The target was the sulfur carrier protein CysO from Chloroflexota, or possibly one domain of it: MAKVRLAPVLRSFAGGSKIVNAQGDTLGALLTNLYQSYPSLKEQIQPEQELSRFVNVYVDDQDVRYLQGLETPVSESATVTLLPAMAGGR

The starting binder was a nanobody of 120 residues: QVQLVESGGGMVQPGGSLRLSCAASGFTSSILRMSWVRRAPGKGPEWVSTIDITTGIISYADSVKGRFTISRDNAKNTLYLQMNSLKPEDTALYYCATWAFDDDDVDLHWGQGTQVTVSS

The site on CysO combined a hydrophobic patch (A7, L83, P84, M86) with a polar stretch around Y58, D61 and D63 and a set of basic residues (K3, R5, R11, K18). The nanobody's CDR1 and CDR2 loops faced the polar stretch, while CDR3 reached over the hydrophobic and basic parts. Numbering runs sequentially along each chain rather than following an antibody scheme.

All structures and binding effects here were computed, so experiments might tell a different story. In each round, a script made one or more swaps in the best design so far, called the parent.

The first round tried T55->S in CDR2, and the binder ranked alongside the parent in predicted binding. Neither threonine nor the smaller serine kept up a contact with CysO, so the missing methyl group probably mattered little. A hydrogen bond appeared between binder R33 and target N56 without any clear benefit, and the parent stayed.

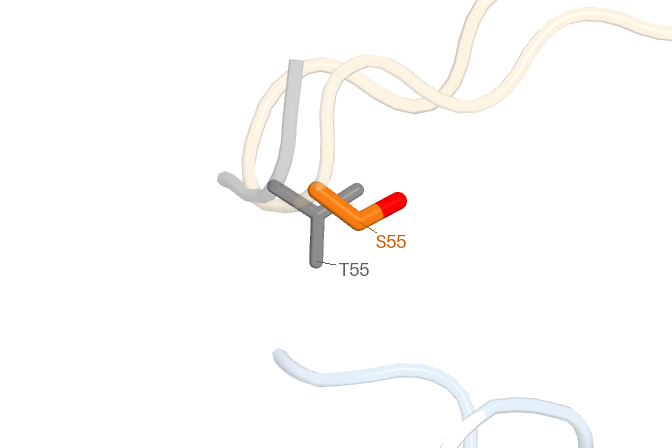
T55->S, with the old side chain in gray and the new one in orange; target residues, blue in these close-ups, are too distant to appear here. In every panel, a dashed line is a polar contact in that particular model; the discussion ignores those that don't recur across predictions.

Placed in the parent's CDR3, D104->N shifted predicted binding unfavorably. The aspartate had formed a salt bridge with target K3 and rested against target I19. Asparagine has nearly the same shape but no charge, which points to the salt bridge as the loss. The variant could not be placed reliably on CysO, so that remains an inference.

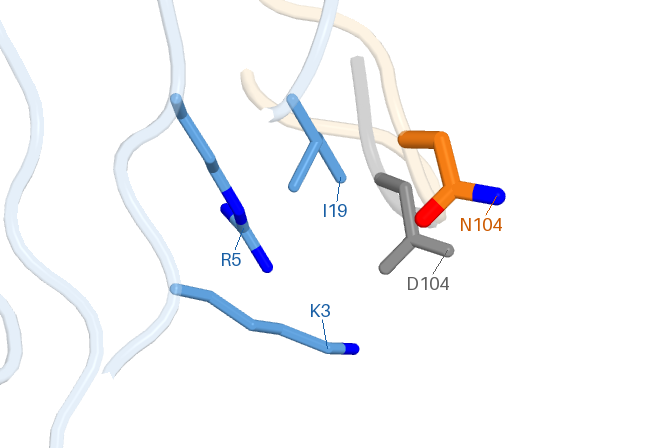
D104->N beside target K3, R5 and I19.

With L108->M, further along CDR3, the predicted interface was likely worse than the parent's. Leucine had leaned on target M86. Methionine is also hydrophobic, but it is unbranched and more flexible, and may have made a less settled partner. There was no dependable model of the complex to check this against.

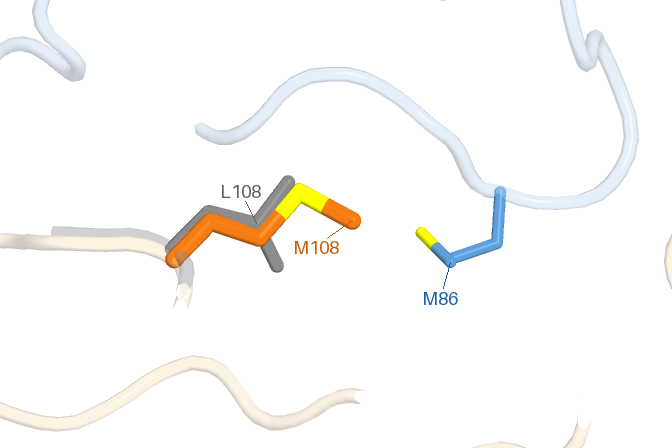
L108->M next to target M86.

Next came A97->Y at the base of CDR3, which lowered predicted binding. The alanine had only grazed target M86. A tyrosine needs far more room and could have crowded the interface or disturbed the loop, although its position was left uncertain.

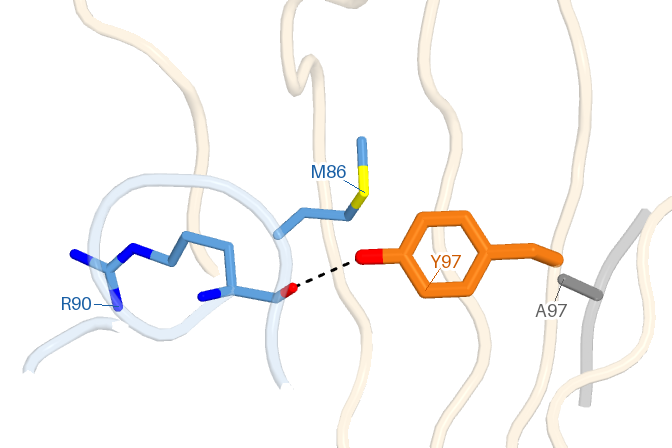
A97->Y with target M86 and R90.

The D104->Y variant showed a loss in predicted affinity. It put a large neutral ring where aspartate had met target K3 and I19, and no convincing bound arrangement emerged. Two very different neutral residues had now fallen short here, strengthening the case for a negative charge.

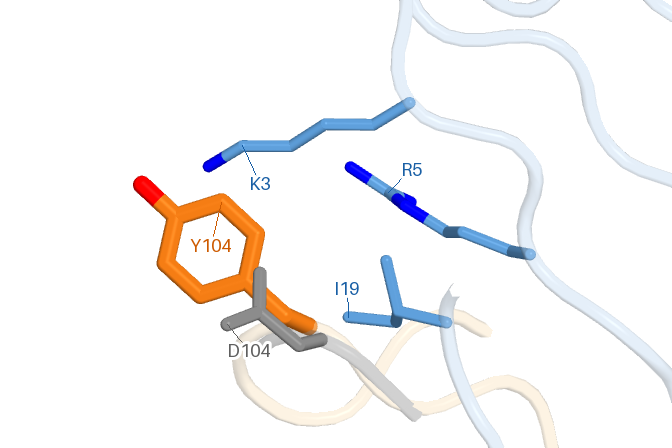
D104->Y near target K3, R5 and I19.

Introducing V106->D in CDR3 led to looser predicted binding. Valine had nestled against target T81 and L83 while its backbone hydrogen-bonded to target R11. Aspartate could in principle keep that backbone bond, but it would press a charge against a largely nonpolar surface. That was the plausible cost, though the variant's geometry was unresolved.

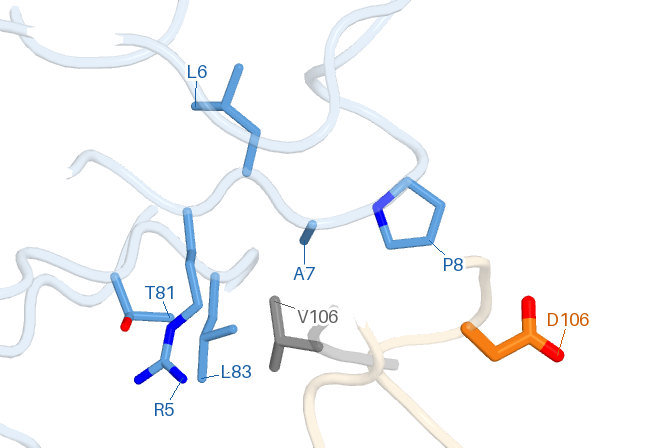
V106->D laid onto the parent's pose, among target R5, A7, P8, T81 and L83.

With W99->D, also in CDR3, the binder ranked below the parent in predicted binding. Tryptophan had covered target A7, L83 and P84 in the hydrophobic patch. The variant gave no trustworthy contacts, but a short, charged side chain seems a poor substitute for that broad ring.

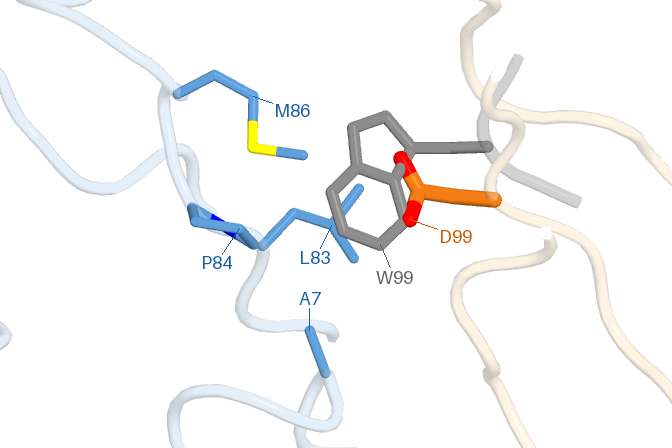
W99->D facing target A7, L83, P84 and M86.

The CDR1 swap S30->G shifted predicted binding favorably. Neither residue held a lasting contact with CysO, so direct contacts did not explain the result. Elsewhere, binder T55 came to rest on target Y66, and binder V106 on target R5. Glycine allows backbone angles that other residues resist and may have let the loops settle differently. G30 was carried forward in the new parent.

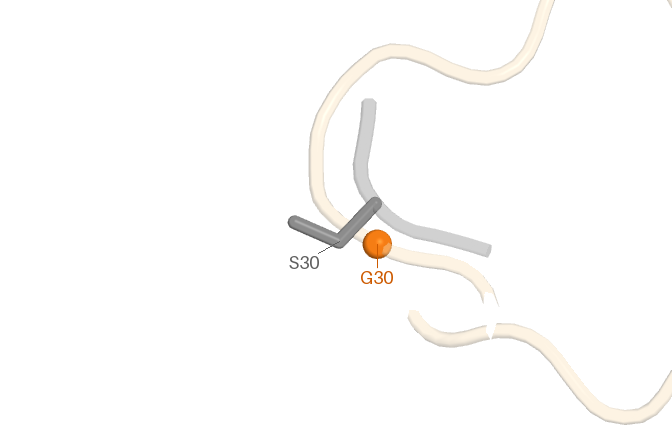
S30->G, with no target residue near enough to draw.

For D52->N in CDR2, the predicted interface was far worse than the parent's. Aspartate had hydrogen-bonded to target Y58 while sitting close to the like-charged target D63. Removing that repulsion might look helpful, yet the variant had no well-defined placement on CysO. The contacts did not account for so large a drop in this parent.

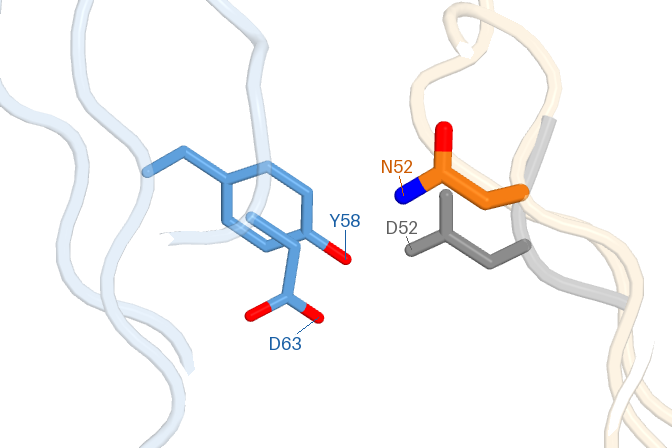
D52->N beside target Y58 and D63.

Back in CDR3, W99->E lowered predicted binding. In this parent, tryptophan lay across target A7, P8, L83 and P84. Glutamate instead hydrogen-bonded to target N56 and Y58 and touched target L83 and M86. Binder R33 also gained a salt bridge to target D63, and binder S35 met target M86.

Against those gains, binder D52 lost its hydrogen bond to target Y58, and the backbone of binder V106 lost its bond to target R11. The new contacts apparently did not repay those losses and the missing ring.

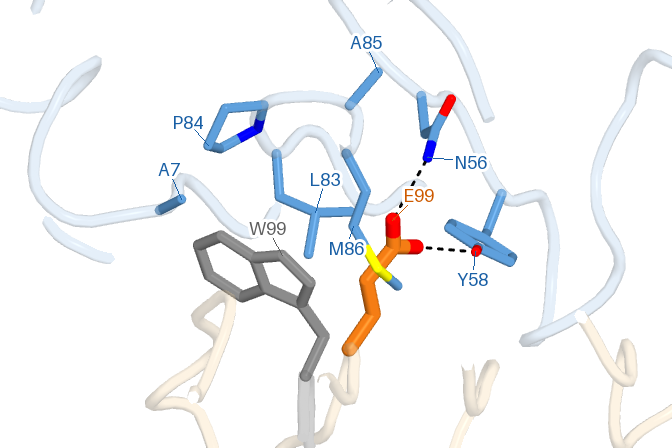
W99->E among target A7, N56, Y58, L83, P84 and M86.

The W99->L variant took a large loss in predicted affinity, and its binding mode was unclear. Leucine kept the position hydrophobic, but it is smaller than tryptophan and lacks a flat face. Being greasy was seemingly not enough to span target A7, P8, L83 and P84.

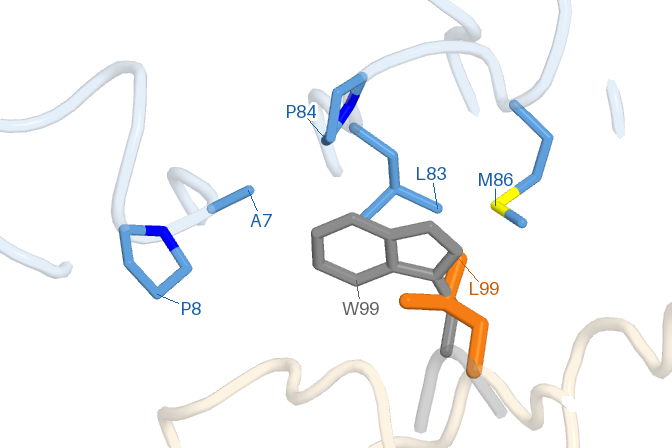
W99->L with target A7, P8, L83, P84 and M86.

Introducing L32->I in CDR1 gave much looser predicted binding. Leucine had fitted against target Y58, D61 and L83. Isoleucine has the same atoms but branches closer to the backbone, changing both its outline and the loop shapes it prefers. With no reliable structure for the variant, a strict requirement for shape is only a reasonable guess.

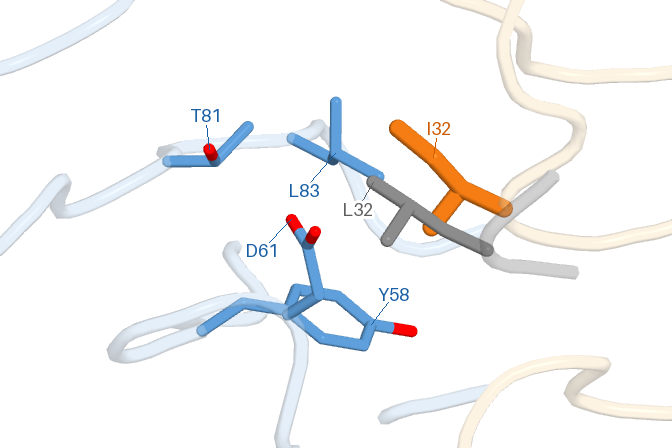
L32->I next to target Y58, D61, T81 and L83.

With D105->E in CDR3, the binder ranked far below the parent in predicted binding. Aspartate had made salt bridges to target R11 and K18 and also lay against that lysine. Glutamate keeps the charge but carries it one carbon farther out. Where it ended up was uncertain, but the result suggested that reach mattered along with charge.

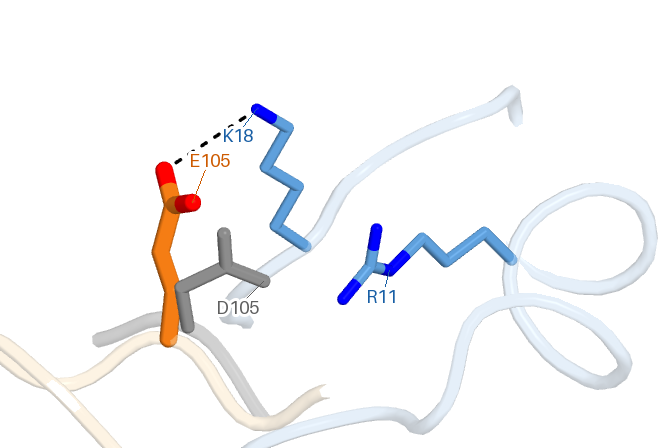
D105->E with target R11 and K18.

Placed in CDR2, T54->S moved predicted binding in a favorable direction. In this parent, threonine only brushed target D61, Q62 and D63, whereas serine settled against Q62. Shedding the methyl group may have eased the approach to that loop of CysO. Binder V106 lost a contact with target A7, but S54 joined G30 in the parent.

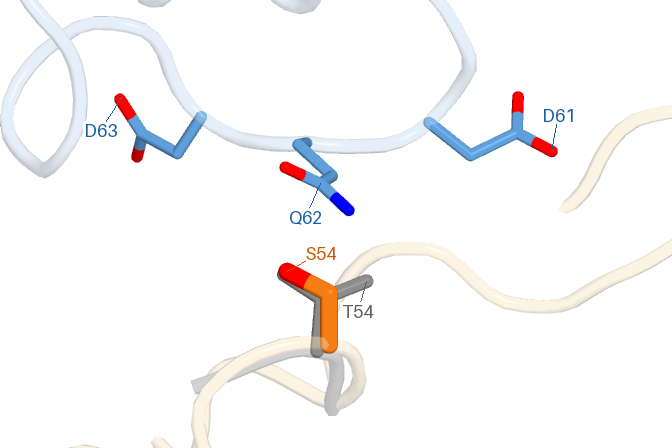
T54->S alongside target D61, Q62 and D63.

The next round combined R33->Q in CDR1, D52->N in CDR2 and F101->Y in CDR3, and the predicted interface was likely better than the parent's. Binder R33 had sat near another positive charge, target R65; neutral glutamine removed that pairing and hydrogen-bonded to target Y58. Binder N52 kept the bond to target Y58 and added one to target D63, as an amide can donate a hydrogen bond where a carboxylate cannot. Binder Y101 retained phenylalanine's packing against target R5 and D61 and gained a hydrogen bond to D61. Binder V106 also regained target A7.

All three swaps were kept, and none can be credited individually. D52->N had fared very badly alone, so its effect probably depended on the residues around it.

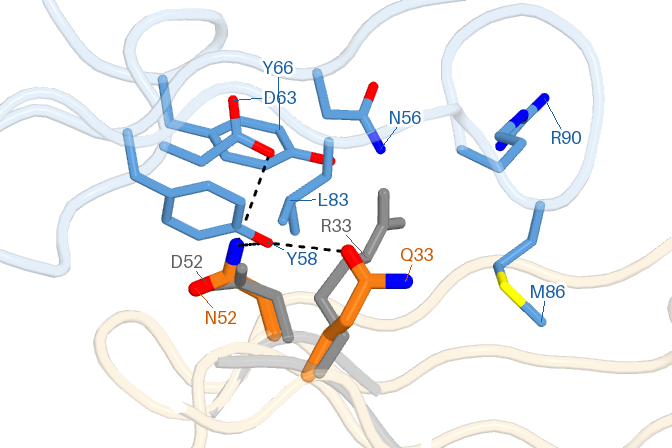
R33->Q and D52->N amid target residues including N56, Y58, D63 and Y66.

In that new parent, N52->M kept predicted binding steady. Methionine gave up the hydrogen bonds to target Y58 and D63 and lay against Y58 instead. Nonpolar contact apparently made up for the polar bonds, but without an advantage, N52 stayed.

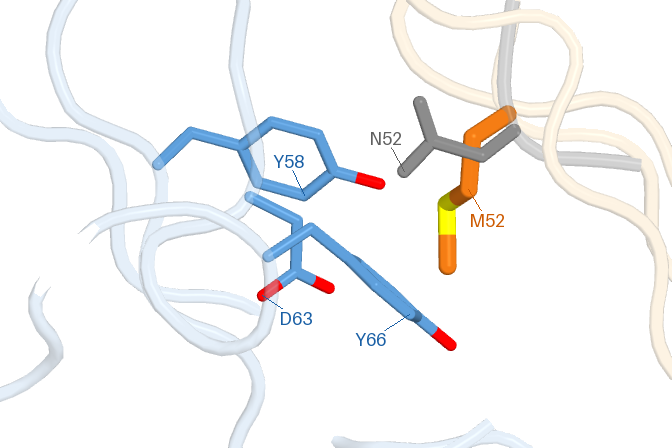
N52->M near target Y58, D63 and Y66.

The W99->Y variant came out about level in predicted affinity. Where tryptophan had covered target A7, P8, L83 and P84, tyrosine pressed against target Y58, L83 and M86 and hydrogen-bonded to target N56 and the backbone of P84. The nanobody shifted, too. Binder S59 gained hydrogen bonds to target Y66 and R90, and binder N52 traded target D63 for the backbone of D61. Binder W47 left target A87, and binder D103 lost its backbone bond to target R5.

Another aromatic ring thus seemed able to serve where aspartate, glutamate and leucine had not, albeit in a different arrangement. The parent retained W99.

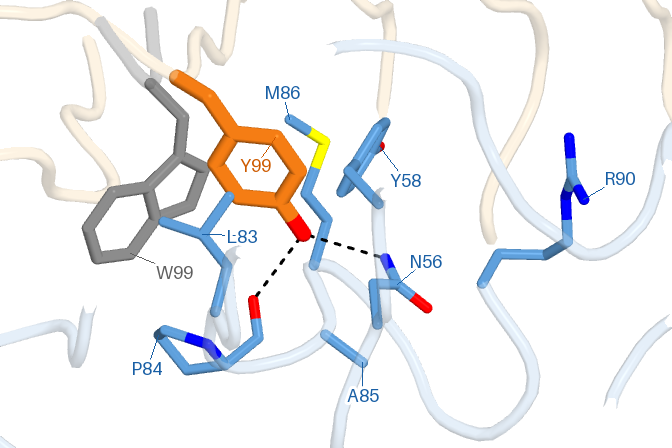
W99->Y among target N56, Y58, L83, P84 and M86.

Introducing S54->M, Y101->F and D104->R together produced much looser predicted binding. In the parent, binder S54 touched target Q62 and hydrogen-bonded to the backbone of target D61, binder Y101 also bonded to D61, and binder D104 rested on target I19. The swaps removed two hydroxyl groups, added bulk in CDR2 and brought a positive charge toward CysO's basic residues. Any of these could have hurt, and the modelled complex was too uncertain to tell them apart.

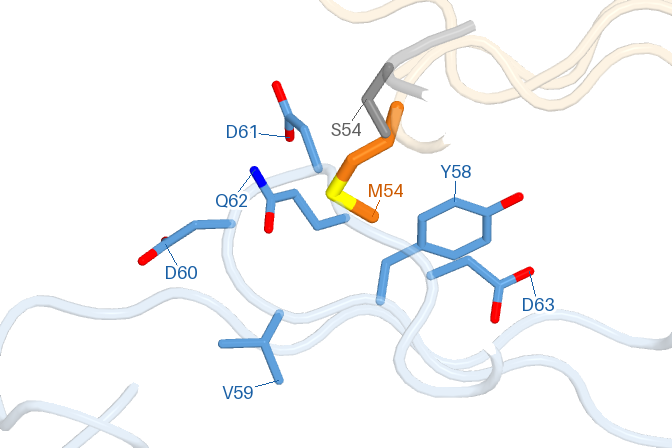
S54->M laid onto the parent's pose, beside target Y58 through D63.

With D102->E in CDR3, the binder ranked above the parent in predicted binding. Neither acid made a sustained contact with CysO, so the contacts left this gain unexplained. An effect on the loop's shape was one possibility. E102 was kept.

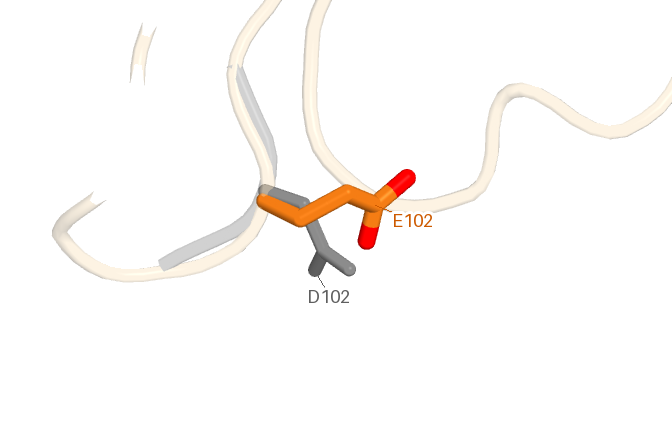
D102->E, with no target residue within drawing range.

That made the best design overall the one carrying S30->G, R33->Q, D52->N, T54->S, F101->Y and D102->E. It ranked far above the start in predicted binding, with a confidently modelled interface.

Its sequence was: QVQLVESGGGMVQPGGSLRLSCAASGFTSGILQMSWVRRAPGKGPEWVSTINISTGIISYADSVKGRFTISRDNAKNTLYLQMNSLKPEDTALYYCATWAYEDDDVDLHWGQGTQVTVSS

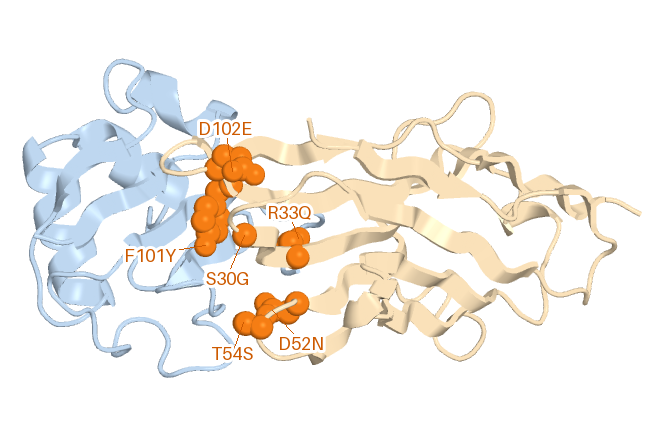
The whole final complex, with CysO in pale blue, the nanobody in pale orange and the side chains that differ from the start as orange spheres.

Against CysO, the predictions favored a hydrophobic center built from particular shapes. On the binder, that meant an aromatic ring at 99, either tryptophan or tyrosine, over target L83, a leucine at 32 against target Y58, and a valine at 106 against target T81 and L83. Toward the basic residues, they favored binder aspartates at 104, paired with target K3, and at 105, paired with target R11 and K18.

Along target Y58 to D63, the predictions favored neutral hydrogen-bonding partners: binder Q33, N52 and Y101 as a set, plus a small serine at 54. Methionine was tolerated at 52 once that set was in place. Binder G30 and E102 helped without steady contacts of their own.

The changes to avoid in the binder, by the same predictions, were acids at 99 or 106, removing the negative charge at 104, a bulky ring at 97, methionine at 108, and D52->N on its own. Even conservative swaps deserved caution, since isoleucine at 32 and glutamate at 105 brought some of the largest predicted losses.